# Nanobody edits against a bacterial zinc-binding protein

The target was a zinc-binding protein from bacteria.

Target sequence: MKPLIYSCSGCSSAAQMANYIAIQIDRKEIADMSCIAGVGGNVKKLVNTAKAGRKIIVIDGCPLACSKACLAHHSIEPDLHFELTVYGVKKQNHVDYNKEQADDLLQIIIEKMEAHNLSPLLNNTEKYETGY

Starting nanobody: DVQLVESGGGLVQPGGSLRLSCVASGFTFRLYIMGWVRQAPGKGLEWVSYITPFGSTNYADSVEGRFAISRDNAKNTLYLQMNRLKPEDTAVYYCAKEYDPYFNIHNFDKLIAGQGTQVTVSS

Predicted structure:
Amino acid sequence: MKPLIYSCSGCSSAAQMANYIAIQIDRKEIADMSCIAGVGGNVKKLVNTAKAGRKIIVIDGCPLACSKACLAHHSIEPDLHFELTVYGVKKQNHVDYNKEQADDLLQIIIEKMEAHNLSPLLNNTEKYETGY
Amino acid sequence: DVQLVESGGGLVQPGGSLRLSCVASGFTFRLYIMGWVRQAPGKGLEWVSYITPFGSTNYADSVEGRFAISRDNAKNTLYLQMNRLKPEDTAVYYCAKEYDPYFNIHNFDKLIAGQGTQVTVSS
């Protein structure tokens, strides 16, 4: 079963980068993105999803680690947690994140998920099918 | 198994320089934050520096401007260039790999796998 992924959804460039990365991982079918706002707001269905025993990846945009804190309120610890400023991402208000930095970090996160057995095996033919 | 093998320590005079090395195996080195911690005689572990997979660096205030961390991902090797060494830099220096599920500089005992290398700064 695919892991769940949650991202920070704040207003800063780093928070928006965290959200972008989580979306890309979901679109690549490596994880299912779920709603951190629902967990933080104690929405029963979304809290139950987080508690159902799936592996959990969390990406936060700053040291406040709001997405991790939302899960911790329900006694849930992520299987992997990435806090982007540790990786040299600048937290800036009112500006967009650097797309190239985001894509580089996306690749590292996917590879870490694979190294920790938190990524479903890809179909071996995908490499040859990308030439459309 | 994670293995971290430190080397390059020794006895130097104040103001001297040393370059420490750490050879890593048992994990995909290029994916992880790597760092140095140290333990002075009779004291606990102190964070020194870390470097990200992308080469961004961070230093404890006590060493900033004097120490330079670097990595060679092709050789699975972490380095610490230590310049203008002081007697208070005397310690066993350990190579550290980031702790899963997250990096935390305050939990260094879970990041260490090697025996360390002794640095002694003395007249």

All structures and effects on binding were computed, and none was measured experimentally.

## L31I and D100T

The first mutant combined L31I with D100T and was predicted to improve binding, becoming the current lead. Binder I31 kept the leucine's contacts with target E111 and K112 and also reached I108 on the same helix. Binder T100, like the aspartate, lay against target H116 and hydrogen-bonded to it. The added hydrophobic contact may have helped, but neither edit was tested alone.

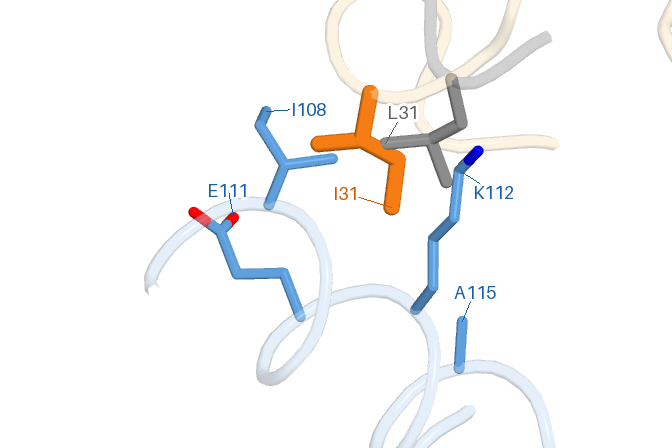
L31I is shown beside target I108, E111, K112 and A115, with the old side chain gray, the new one orange and target residues blue. Only one of the repeated predictions is pictured each time, with dashes for its possible hydrogen bonds; a bond that most other predictions lack is treated as absent in the text.

## F27T and S56G

The F27T and S56G mutant was inferior to the current lead by the score. Binder position 27 made no lasting target contact with either side chain, while S56G removed a light touch on target Y87 and G88. Losing an aromatic ring and adding a flexible glycine may have loosened the binding loops.

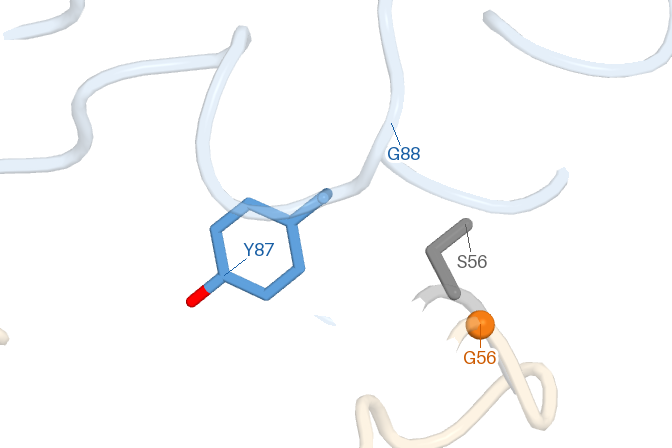
S56G is shown with target Y87 and G88.

## T52S, Y102N and H106D

Together, T52S, Y102N and H106D were predicted to improve binding, and all were carried forward. Binder S52 still rested on target Y87, N102 settled against target H81, which the tyrosine had only grazed, and position 106 remained without a stable contact. Binder I33 gained contact with target V86, and binder F54 with target Y87. Smaller side chains perhaps allowed a closer fit, although this mutant did not separate their effects.

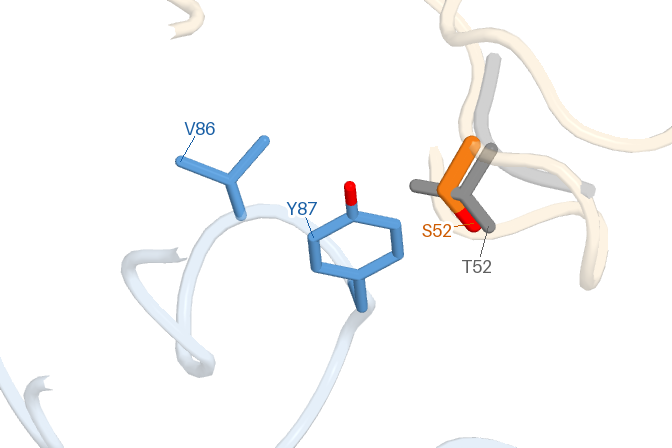
T52S is shown with target V86 and Y87.

## Y32L

Y32L was predicted to impair binding. Binder Y32 had lain against target K112 and hydrogen-bonded to target H116, whereas leucine, which has no hydroxyl, met target Y128 instead. That contact apparently did not compensate for the loss.

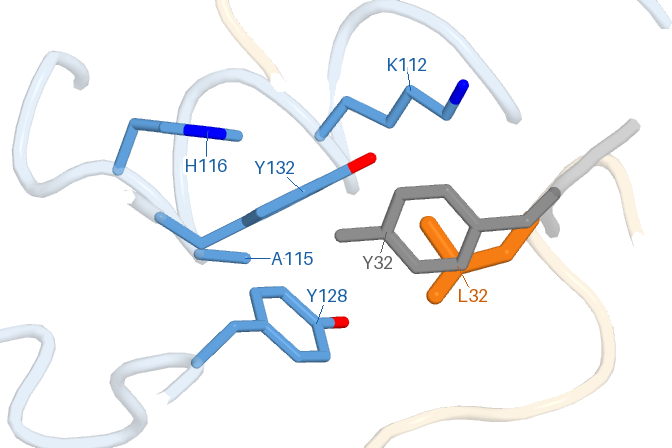
Y32L is shown with target K112, A115, H116, Y128 and Y132.

## S56A

S56A left the score essentially unchanged and was not retained. Alanine brushed target V86, Y87 and G88 just as serine had, suggesting that the hydroxyl contributed little.

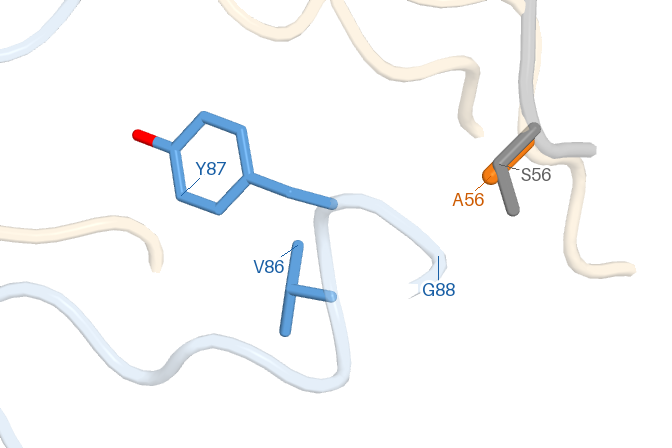
S56A is shown with target V86, Y87 and G88.

## I33P and S56A

Pairing I33P with S56A gave an inferior mutant by the score. Binder P33 still contacted target V86 and Y87, while A56 grazed only target G88. Elsewhere, binder F54, T100 and P101 lost their packing against target Y87, H116 and D79, respectively. Because S56A alone was neutral, proline was the likelier cause, perhaps by distorting the backbone that supported the loops.

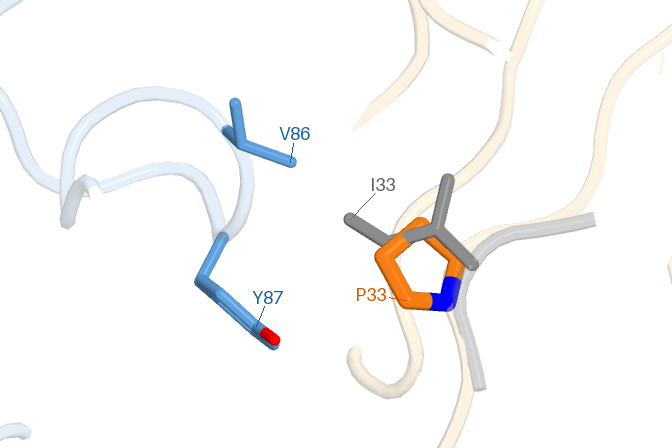
I33P is shown with target V86 and Y87.

## E98W

E98W was predicted to impair binding severely. Binder E98 had formed a salt bridge with target K112, but tryptophan found no stable partner. Binder T100 also stopped packing against target H116. New contacts from binder P101 to target P78 and binder N102 to target K68 seemingly could not replace the charge pair.

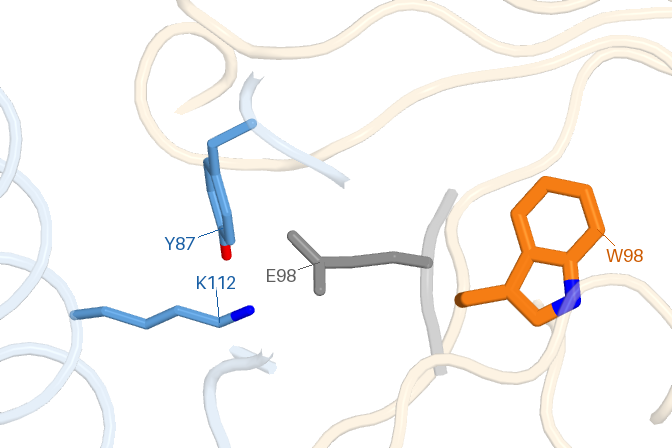
E98W is shown with target Y87 and K112.

## S52T and P101G

The S52T and P101G mutant scored about level with the current lead and was not adopted. Binder position 52 stayed against target Y87. Binder P101 had contacted target D79 and paired with the H81 backbone; G101 instead made a backbone hydrogen bond to target Y87, while binder T100 left target H116 and took over the pairing.

Binder I31 gained a backbone hydrogen bond to target K112, and binder Y50 reached target V86. These gains may have been offset as binder I33 and F54 lost contact with target V86 and Y87, respectively.

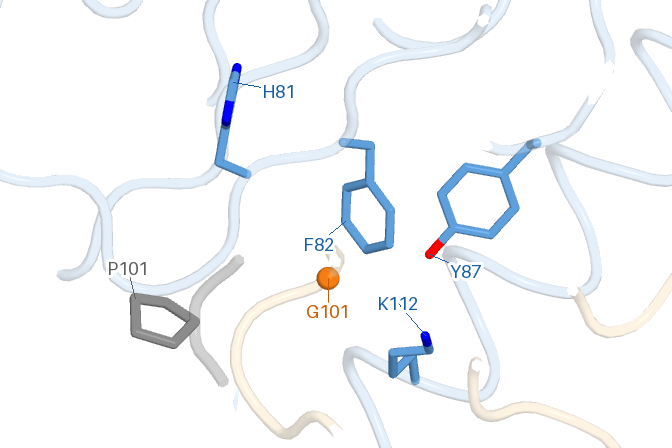
P101G is shown with target H81, F82, Y87 and K112, with the old binder laid onto the new pose.

## Y32S and F103Y

Y32S with F103Y made little difference to predicted binding, so the current lead stood. Binder S32 only grazed target K112 and lacked the hydrogen bond to H116. Binder Y103 kept the contact with target V86, spread across H81, F82 and E83, and hydrogen-bonded to their backbone.

The pose shifted, and binder I105 replaced P101 as the backbone partner of target H81. Gains along this strand may have balanced losses at the helix.

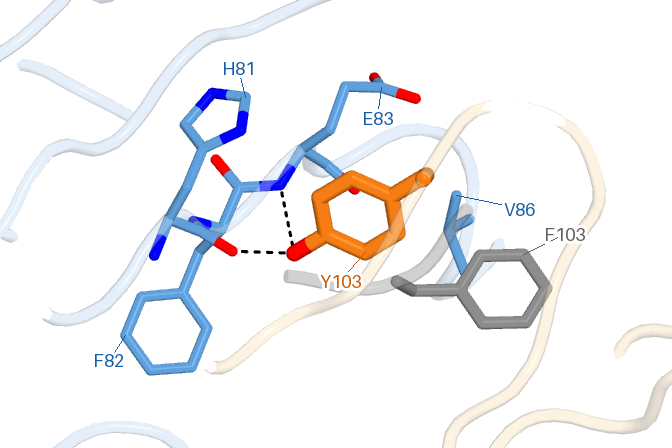
F103Y is shown with target H81, F82, E83 and V86.

## P101K

By the score, P101K was inferior. Lysine preserved both the contact with target D79 and the backbone hydrogen bond with target H81, so the contacts did not explain the result.

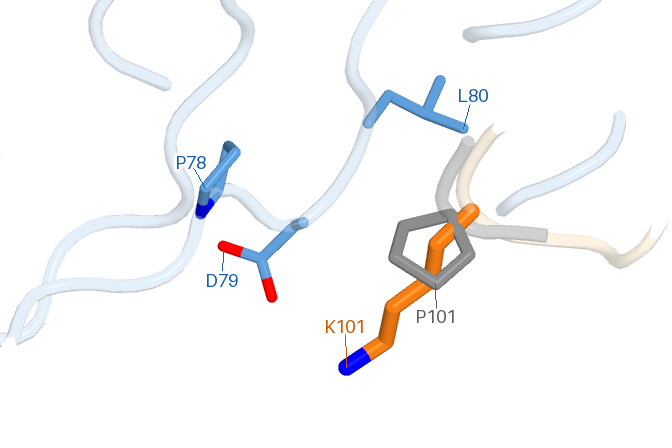
P101K is shown with target P78, D79 and L80.

## I31L, S52L and F54Y

The combination of I31L, S52L and F54Y was far inferior by the score. In the current lead, binder I31 and F54 covered the target helix from D104 to K112, and binder S52 and F54 met target Y87. The mutant could not be placed reliably, leaving its contacts unknown. Since the starting design had accommodated L31, added bulk at binder position 52 or 54 was the more plausible cause.

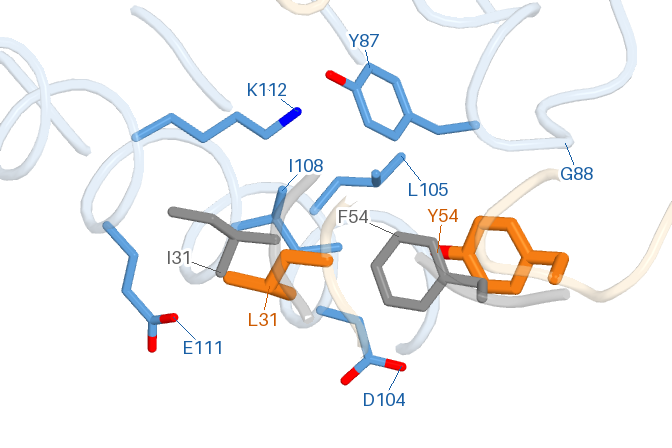
F54Y and I31L are shown with target Y87, G88, D104, L105, I108, E111 and K112.

## P101G

On its own, P101G was predicted to improve binding, and it joined the current lead. The glycine backbone again hydrogen-bonded to target Y87, and binder T100 replaced P101 in pairing with target H81. Binder I31 gained its backbone bond to target K112 and binder Y50 met target V86, while binder T100 and F103 no longer rested on target H116 and V86, respectively.

Glycine's flexibility probably permitted this rearrangement. The earlier mutant that also carried S52T had brought no gain, so serine was preferred at binder position 52 in this setting.

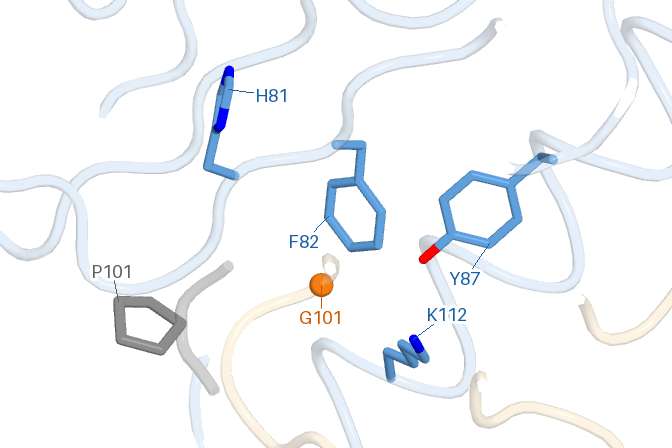
P101G is shown with target H81, F82, Y87 and K112, with the old binder superimposed on the new pose.

## Y32E

Predicted binding was impaired by Y32E. Binder E32 formed a salt bridge with target K112 but lacked the tyrosine's hydrogen bond to target H116. Meanwhile, K112 lost its bonds to binder E98 and I31, and binder F54 left target Y87. The new carboxylate appeared to compete for a lysine that was already engaged.

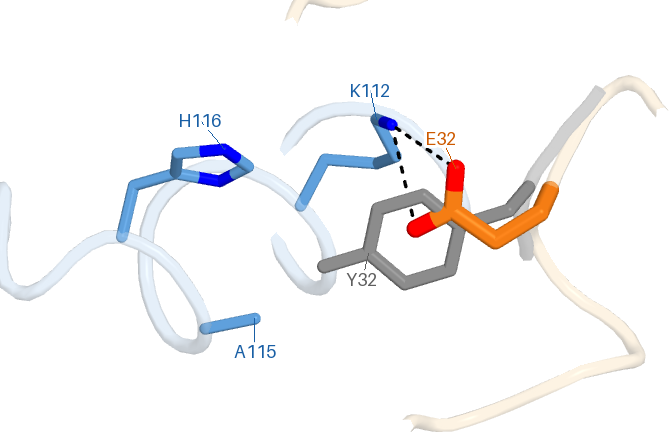
Y32E is shown with target K112, A115 and H116.

## N102R

N102R proved far inferior by the score. Binder N102 had hydrogen-bonded to target H81 and to the backbone of H81 and E83. Arginine lost these bonds and placed a positive charge near target K68, probably causing repulsion. The salt bridge between binder K110 and target E77 also disappeared, as did the bond from binder I31 to target K112.

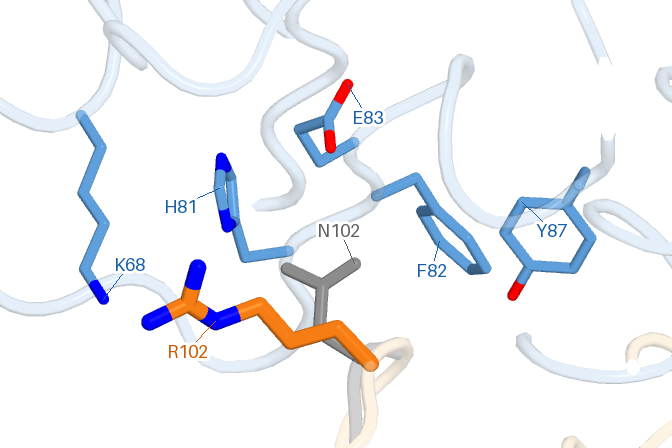
N102R is shown with target K68, H81, F82, E83 and Y87.

## S52M and S56A

S52M with S56A was predicted to impair binding greatly. Binder S52 had sat against target Y87, with S56 skimming the same area, but the mutant yielded no trustworthy pose. S56A had been neutral in an earlier lead, which suggested that methionine was too large for position 52.

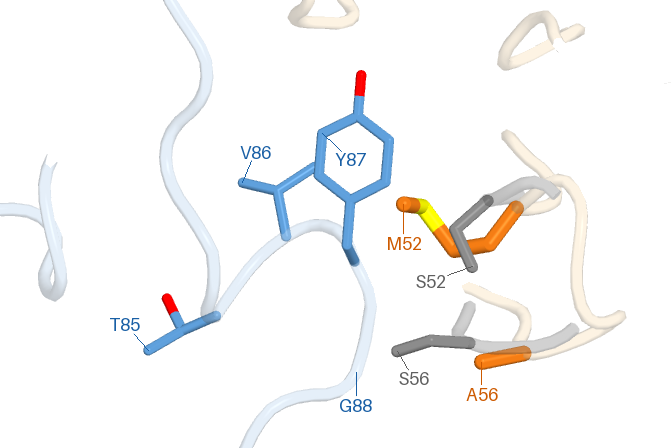
S52M and S56A are shown with target T85, V86, Y87 and G88.

## S52R and Y99V

The S52R and Y99V mutant was much inferior by the score. Binder R52 contacted target Y87 and G88 and hydrogen-bonded to the V86 backbone, while Y99V removed faint contacts with target L80 and H116. Binder Y32, Y50 and F54 lost interactions with target H116, V86 and L105, respectively. The long arginine may have displaced its neighbors, although Y99V could also have contributed.

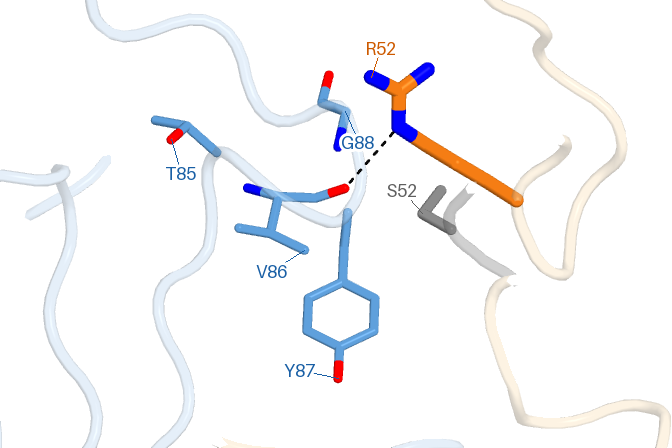
S52R is shown with target T85, V86, Y87 and G88.

## L31I, T52S, D100T, P101G, Y102N and H106D

The best design overall carried these six edits. It was far superior to the starting nanobody by the score, and its interface was modeled with confidence.

Final nanobody: DVQLVESGGGLVQPGGSLRLSCVASGFTFRIYIMGWVRQAPGKGLEWVSYISPFGSTNYADSVEGRFAISRDNAKNTLYLQMNRLKPEDTAVYYCAKEYTGNFNIDNFDKLIAGQGTQVTVSS

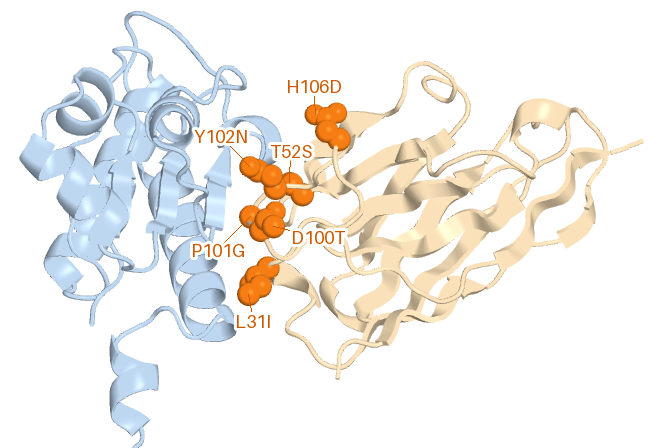
The final complex is shown with the target pale blue, the binder pale orange and side chains that differ from the start as orange spheres.

Along the target helix from D104 to H116, the predictions favored hydrophobic packing flanked by polar partners. Binder I31 and F54 covered target I108 and its neighbors, binder R30 and E98 formed salt bridges with target E111 and K112, respectively, and binder Y32 hydrogen-bonded to target H116. Around target V86 and Y87, they favored binder I33, Y50, P53 and F54 with a small serine at position 52.

At the target strand containing H81, the predictions favored a flexible glycine at binder position 101, backbone pairing through T100 and a compact hydrogen-bonding side chain at 102. They disfavored removing the acid at binder position 98, placing positive charges at 101 or 102, and substituting leucine or glutamate at 32. Proline at 33 and bulky side chains at 52 also appeared best avoided, though both were tested only alongside other edits.